Interviewer: The target is a PadR family transcriptional regulator from an Acidobacteriota bacterium: MGIRIRLSHPTLAILDALLAHPAQWHHGYAISLQTSIPSGTLYPILMRLDKRGWLETRWENSVPQGRPRRHLYRLTGAGREWAREELRAAQQREFWKPAASQA

The starting binder is a nanobody, numbered sequentially along its chain: QVQLVESGGGSVQAGGSLRLSCAASGNTLSNYNLGWFRQAPGKEREGVAALLPKLGATYYADSVKGRFTVSLDNAKNTVYLQMNSLKPEDTALYYCAAKEPVNYLNRNGKPGKNYWGQGTQVTVSA

Co-folded model of the target and the binder:
Amino acid sequence: MGIRIRLSHPTLAILDALLAHPAQWHHGYAISLQTSIPSGTLYPILMRLDKRGWLETRWENSVPQGRPRRHLYRLTGAGREWAREELRAAQQREFWKPAASQA
Amino acid sequence: QVQLVESGGGSVQAGGSLRLSCAASGNTLSNYNLGWFRQAPGKEREGVAALLPKLGATYYADSVKGRFTVSLDNAKNTVYLQMNSLKPEDTALYYCAAKEPVNYLNRNGKPGKNYWGQGTQVTVSA
């Protein structure tokens, strides 16, 4: 195993959002709202996760006439396992840090 | 607020075992990242073991891997440290800690609050 590369805070937030409801399909804009990550940052991250096999995508089934169909996103089975490990590593790093008492 | 009280410390010869307990009141421990730290005289406090109940993970310092086991009893709201094959180098004041997990969705990114017990002494004689 090589040196572990830390995920960015926006990526970790996306993983938290998707793992909260792992069986559910999510619109990109809903992920953006939940995480407060703007689309210019969000969609490149989603595209990278999809390329690595961590996400699956599909089109909306039914949309009101005149609206474009939008992509829906969900972690794959492998993606869920991977995301849990990344969140565990991030939480473990934070746990070991000494912290001052809160005022 | 959560209050933590450690117990189970004592003196033991090298090779022996002890089980530390950390009972909690005021809040449910499964909502926190949990663990044990220790401080030997004249040394800085160091992490020993961590348990992340929401994520189902445990972690150990290299110096205690294979000898110490951390666990949580939800019914008793108590976290344990089983210490086997004790060495004189394990001599220290042992502290229980409960730390709020980082919430990546909640935007301010503030560190979670940390709660500590009073400590319980472990002394291992050669």
């Amino acid at each position: 195993m090589g040196i572990r590369i830390r995920l960015s805070h926006p990526t970790l937030a996306i993983l938290d959002a998707l793992l909260a409801h792992p069986a559910q399909w999510h619109h990109g804009y809903a992920i953006s709202l939940q995480t407060s990550i703007p689309s210019g940052t969000l969609y490149p991250i989603l595209m990278r996760l999809d390329k690595r096999g961590w996400l699956e995508t599909r089109w909306e089934n039914s949309v009101p006439q005149g609206r474009p169909r939008r992509h829906l996103y969900r972690l794959t089975g492998a993606g869920r396992e991977w995301a849990r490990e990344e969140l565990r590593a991030a939480q473990q790093r934070e746990f070991w840090k000494p912290a001052a008492s809160q005022a | 607020q959560v209050q933590l009280v450690e117990s189970g410390g004592g003196s033991v010869q090298a090779g022996g075992s002890l089980r530390l307990s950390c009972a909690a009141s005021g809040n449910t421990l499964s909502n926190y990242n949990l663990g044990w730290f220790r401080q030997a005289p004249g040394k800085e406090r160091e992490g020993v073991a961590a348990l992340l109940p929401k994520l189902g993970a445990t972690y150990y310092a290299d110096s205690v891997k294979g000898r110490f086991t951390v666990s949580l009893d939800n019914a008793k709201n108590t976290v344990y440290l089983q210490m086997n094959s004790l060495k004189p180098e394990d001599t220290a004041l042992y502290y229980c800690a409960a730390k709020e997990p980082v919430n990546y969705l909640n935007r301010n990114g503030k560190p979670g609050k940390n709660y500590w017990g009073q400590g319980t002494q472990v002394t291992v004689s050669a």

Where do they meet?

Designer: Mainly on two helical stretches of the target. The binder's CDR3 loop reaches the one from His9 to Ala17, while all three CDRs and framework Phe37 meet the one from Leu87 to Trp96. Every structure and outcome here is a computed prediction, plausible but untested by experiment.

Interviewer: The first candidate is K99G. In CDR3, Lys99 lies against the target's Phe95 and hydrogen-bonds to the backbones of Phe95 and Lys97. Is predicted binding gained or reduced?

Designer: Reduced, and the model cannot place the binder reliably. Glycine has no side chain to supply those contacts, which probably explains it. The starting design stays.

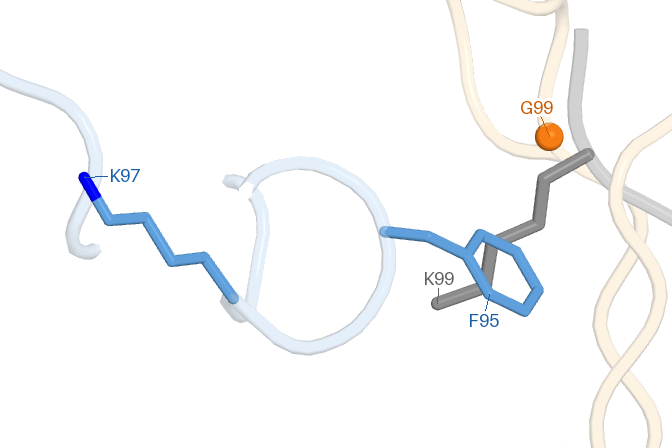
K99G beside the target's Phe95 and Lys97, with the old side chain gray, the new one orange and target residues blue. These views use one predicted model apiece and draw its polar contacts as dashes; the text counts only contacts that most of the models share.

Interviewer: Take N103D with N114H, both in CDR3. Asn103 has no steady target contact, and Asn114 grazes the target's Ala99 and Ala100. Does predicted affinity rise or fall?

Designer: It rises, making this the best design so far. Neither new residue holds a steady contact. The binder's Lys99 shifts a backbone hydrogen bond from Phe95 to Glu94, and its Tyr104 leaves Asp16, but none of that clearly explains the gain.

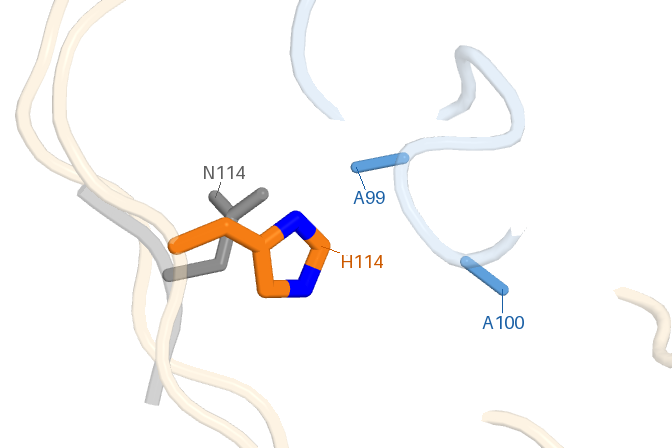
N114H near the target's Ala99 and Ala100.

Interviewer: Tyr59 in CDR2 rests on the target's Gln92, and Lys99 now engages Glu94 and Phe95. If we introduce Y59S and K99E, should we expect improvement?

Designer: No, expect a steep decline, with no dependable binding position. Serine removes an aromatic ring, and glutamate puts negative charge near Glu94. Either could be responsible, and neither is kept.

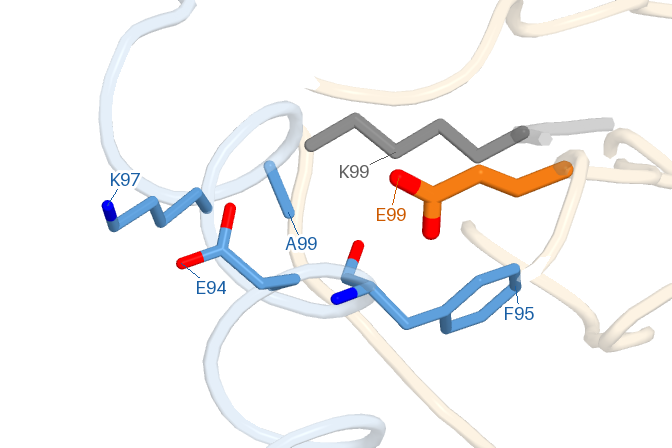
K99E with the target's Glu94, Phe95, Lys97 and Ala99.

Interviewer: Leu55 in CDR2 touches the target's Arg88 and Gln91, with a backbone hydrogen bond to Arg88. Val102 in CDR3 touches Glu94, and its backbone bonds to Gln91. Is modelled binding gained or reduced with L55E and V102Y?

Designer: Reduced, so both are dropped. Tyr102 keeps valine's contacts and adds His9, but Glu55 loses the hydrogen bond and Gln91. I suspect those losses outweigh any attraction to Arg88, though the mutations aren't separated.

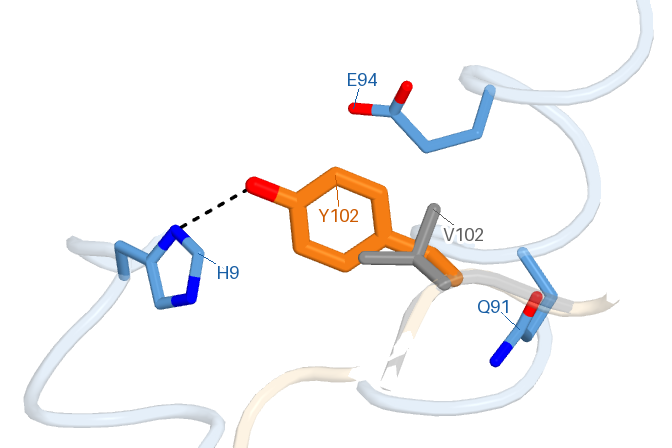
V102Y with the target's His9, Gln91 and Glu94.

Interviewer: Gly56 in CDR2 only brushes the target's Arg88. Tell me whether G56D gains or loses predicted affinity.

Designer: It gains, and becomes the best design so far. Asp56 sits at the fringe of Arg84 and Arg88. Their positive charge may suit it, but such faint contact is thin evidence.

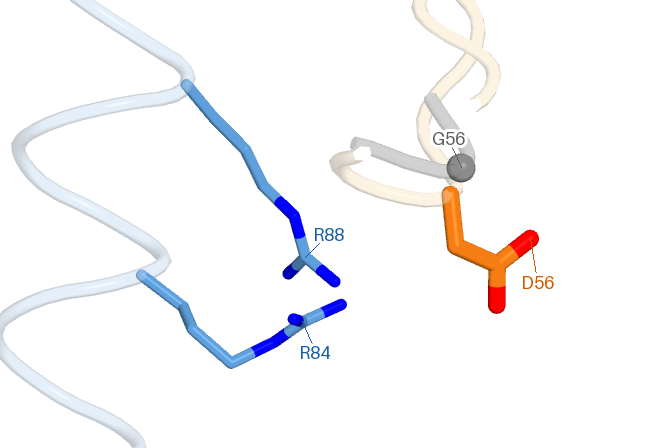
G56D near the target's Arg84 and Arg88.

Interviewer: Back to Tyr59, which rests on Gln92. Should we expect Y59F to improve the binder?

Designer: No, expect no meaningful change. Phe59 keeps Gln92 and also touches Arg88, so the hydroxyl seems dispensable. Tyrosine stays.

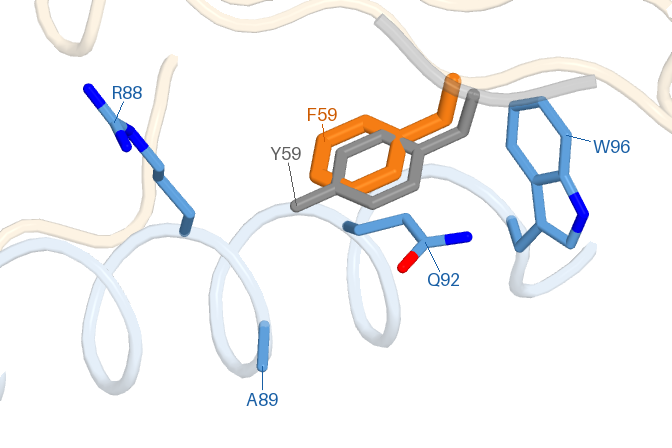
Y59F with the target's Arg88, Ala89, Gln92 and Trp96.

Interviewer: Tyr104 in CDR3 nestles against the target's His9, Leu12, Ala13 and Leu87. Is predicted binding gained or reduced with Y104I?

Designer: Sharply reduced, and no trustworthy complex emerges. Tyrosine spans both helical stretches, and a shorter, branched isoleucine probably cannot fill that space. We keep Tyr104.

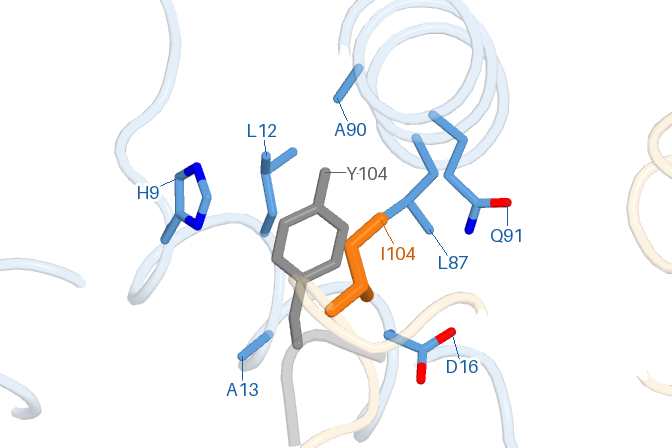
Y104I among the target's His9, Leu12, Ala13, Asp16 and Leu87.

Interviewer: Its neighbour Leu105 lies on the target's Ala13, Asp16 and Ala17. Does L105A gain or lose affinity in the model?

Designer: It gains, and is now the best design so far. Ala105 gives up Ala13, but both it and Tyr104 make backbone hydrogen bonds to Asp16. The smaller side chain likely lets the loop settle closer, even though the binder's Asp103 comes near the like charge of Asp16.

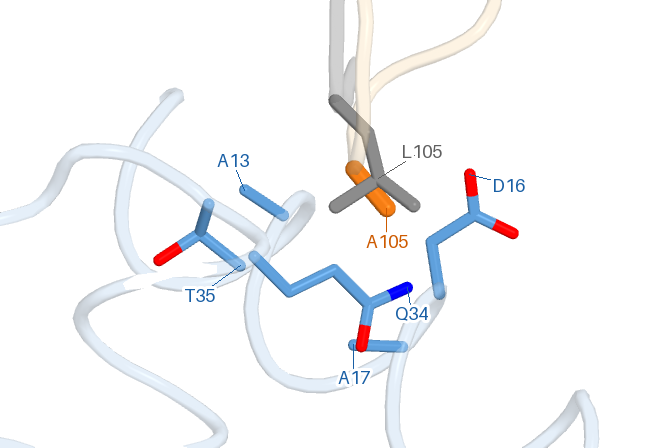
L105A with the target's Ala13, Asp16 and Ala17.

Interviewer: Leu55 now touches Leu87, Arg88 and Gln91, while Ala105 touches Asp16 and Ala17. If we introduce L55V and A105I, should we expect improvement?

Designer: No, expect a large decline. Val55 retains only Arg88. Ile105 reaches Ala13, but both backbone bonds to Asp16 disappear. One side chain may be too short and the other too bulky, and neither is carried forward.

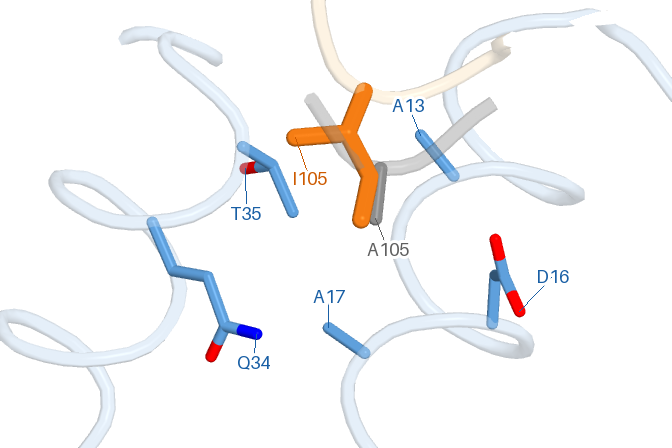
A105I with the target's Ala13, Asp16 and Ala17.

Interviewer: Ala50 in CDR2 meets the target's Phe95 and Trp96, and His114 touches its Ala99. Is predicted binding gained or reduced with A50V and H114W?

Designer: Gained, so this becomes the best design so far. Val50 keeps both aromatic partners, and Trp114 lies against Glu94 and Phe95. The binder's Phe37 loses Trp96, and Lys99 trades its hydrogen bond to Glu94 for simple contact. Fuller nonpolar cover around Phe95 is a plausible reason, though I can't credit either mutation alone.

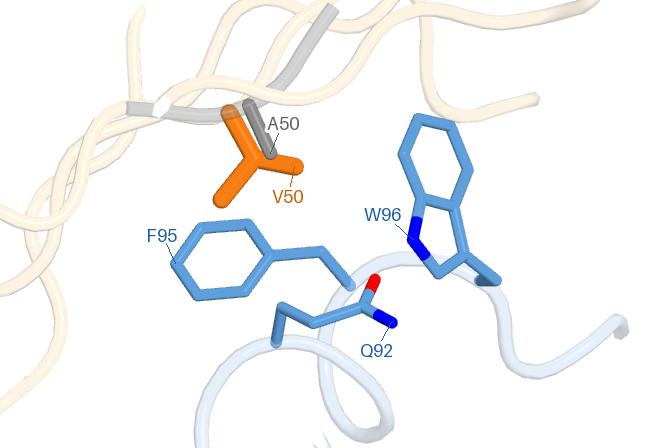
A50V with the target's Gln92, Phe95 and Trp96.

Interviewer: Val102 now holds the target's Gln91 through its backbone. Tell me whether V102I gains or loses predicted affinity.

Designer: Neither; it's about the same. Ile102 keeps that bond and adds contact with Glu94, suggesting the backbone does the main work here. Valine stays.

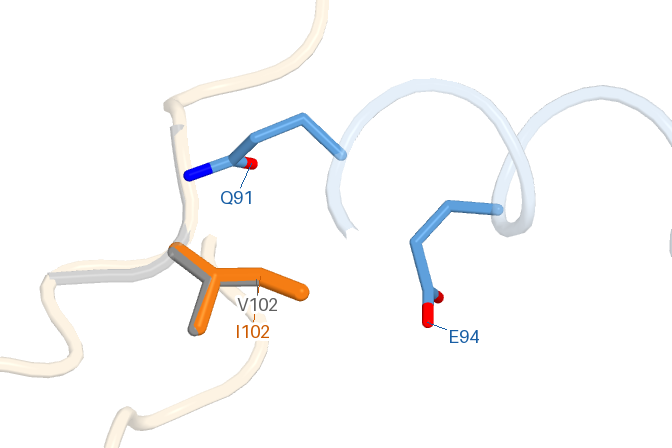
V102I with the target's Gln91 and Glu94.

Interviewer: Lys99 lies along Glu94 and Phe95, and Gly109 in CDR3 skims the target's His9. Should we expect improvement from K99E with G109N?

Designer: No, expect a severe decline, and both are discarded. Glu99 keeps Phe95 but loses Glu94, and Asn109 makes no lasting contact. Charge repulsion is plausible, since both candidates with Glu99 fare badly, but each carries another mutation.

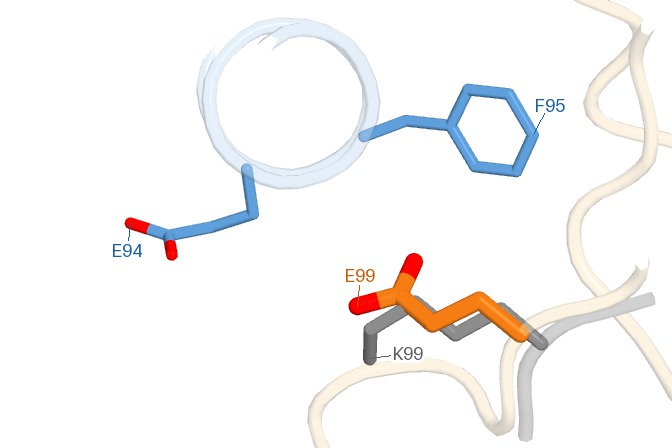
K99E beside the target's Glu94 and Phe95.

Interviewer: Ala105 sits on Asp16 and Ala17, its backbone bonded to Asp16. Is computed binding gained or reduced with A105V?

Designer: Reduced, so alanine stays. Val105 additionally touches the target's Ala13 and Thr35, yet its backbone bond to Asp16 goes. Tyr104 loses Asp16 and Ala90 too. As with leucine and isoleucine, extra bulk seems to hold the loop away.

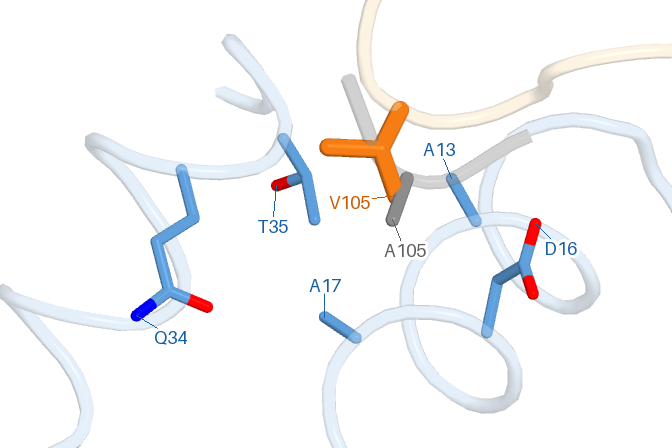
A105V with the target's Ala13, Asp16, Ala17 and Thr35.

Interviewer: Leu55 still fits against Leu87, Arg88 and Gln91. Does L55I gain or lose predicted affinity?

Designer: It loses heavily, and the binder's placement becomes uncertain. Isoleucine is the same size but branches nearer the backbone, so shape appears to matter, consistent with the valine and glutamate candidates. Leucine stays.

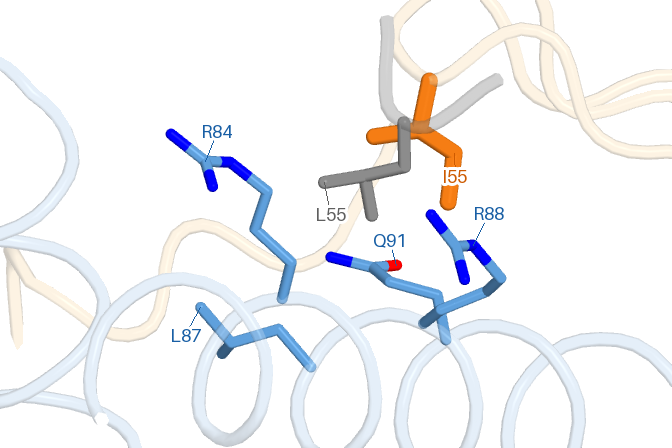
L55I with the target's Arg84, Leu87, Arg88 and Gln91.

Interviewer: Leu34 in CDR1 hardly reaches the target's Phe95, while Val50 meets Phe95 and Trp96. If we introduce L34V and V50A, should we expect improvement?

Designer: No, expect a decline, so neither is kept. Both positions retain their contacts, though Trp114 loses Glu94. Two smaller side chains may loosen the fit around Phe95, but the contacts don't settle it.

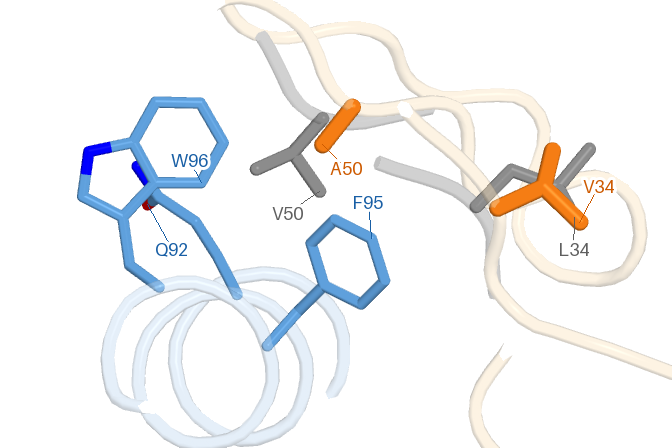
V50A and L34V with the target's Gln92, Phe95 and Trp96.

Interviewer: Asp56 just grazes Arg88. Is predicted binding gained or reduced by reverting it with D56G?

Designer: Neither; it's essentially unchanged, and glycine grazes Arg88 too. Asp56 stays, but its earlier benefit doesn't show in this background, so it is unlikely to be an anchor.

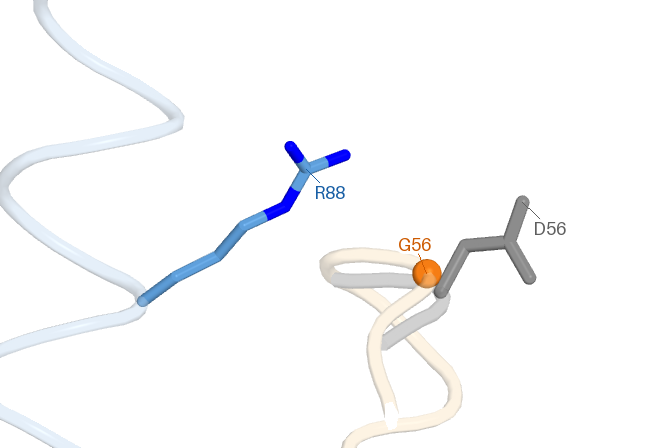
D56G near the target's Arg88.

Interviewer: Leu52 in CDR2 presses against the target's Arg88 and Gln91. Tell me whether L52E gains or loses predicted affinity.

Designer: It loses a great deal, leaving no convincing bound arrangement. Despite the nearby arginine, this spot probably needs nonpolar contact with those long side chains, and burying a charge is costly. Leu52 stays.

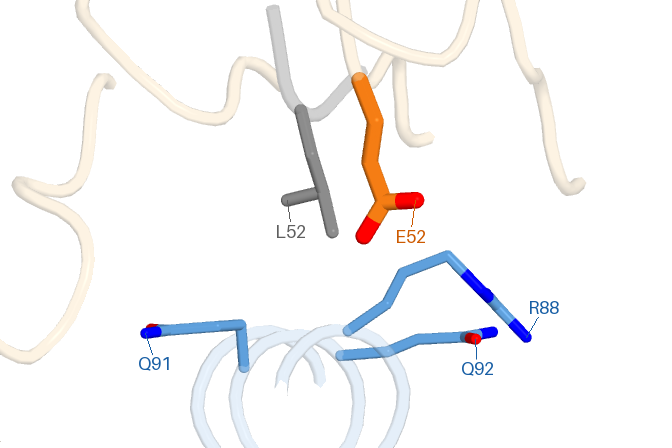
L52E with the target's Arg88, Gln91 and Gln92.

Interviewer: Which design comes out best overall?

Designer: The one carrying A50V, G56D, N103D, L105A and N114W. It is predicted to bind far better than the start, with a confidently modelled interface: QVQLVESGGGSVQAGGSLRLSCAASGNTLSNYNLGWFRQAPGKEREGVAVLLPKLDATYYADSVKGRFTVSLDNAKNTVYLQMNSLKPEDTALYYCAAKEPVDYANRNGKPGKWYWGQGTQVTVSA

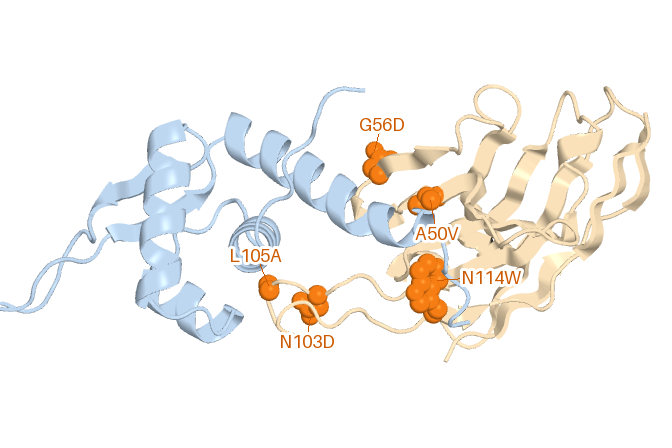
The final complex, with the target pale blue, the binder pale orange and side chains that differ from the start as orange spheres.

Interviewer: What does this target want from a binder?

Designer: The predictions favor tyrosine at binder position 104, bridging the two helical stretches, and a small alanine at 105, allowing backbone bonds to the target's Asp16. They favor leucines at 52 and 55 against Arg88 and Gln91, with binder Asn33 and the backbone of 102 hydrogen-bonding to Gln91. Around the target's Phe95, they favor Lys99 and the pairing of Val50 with Trp114.

There is more latitude elsewhere, with aspartate or glycine at 56, tyrosine or phenylalanine at 59, and valine or isoleucine at 102. They argue against bulk at 105, isoleucine at 55 or 104, glycine at 99, and glutamate at 52 and probably at 55 and 99.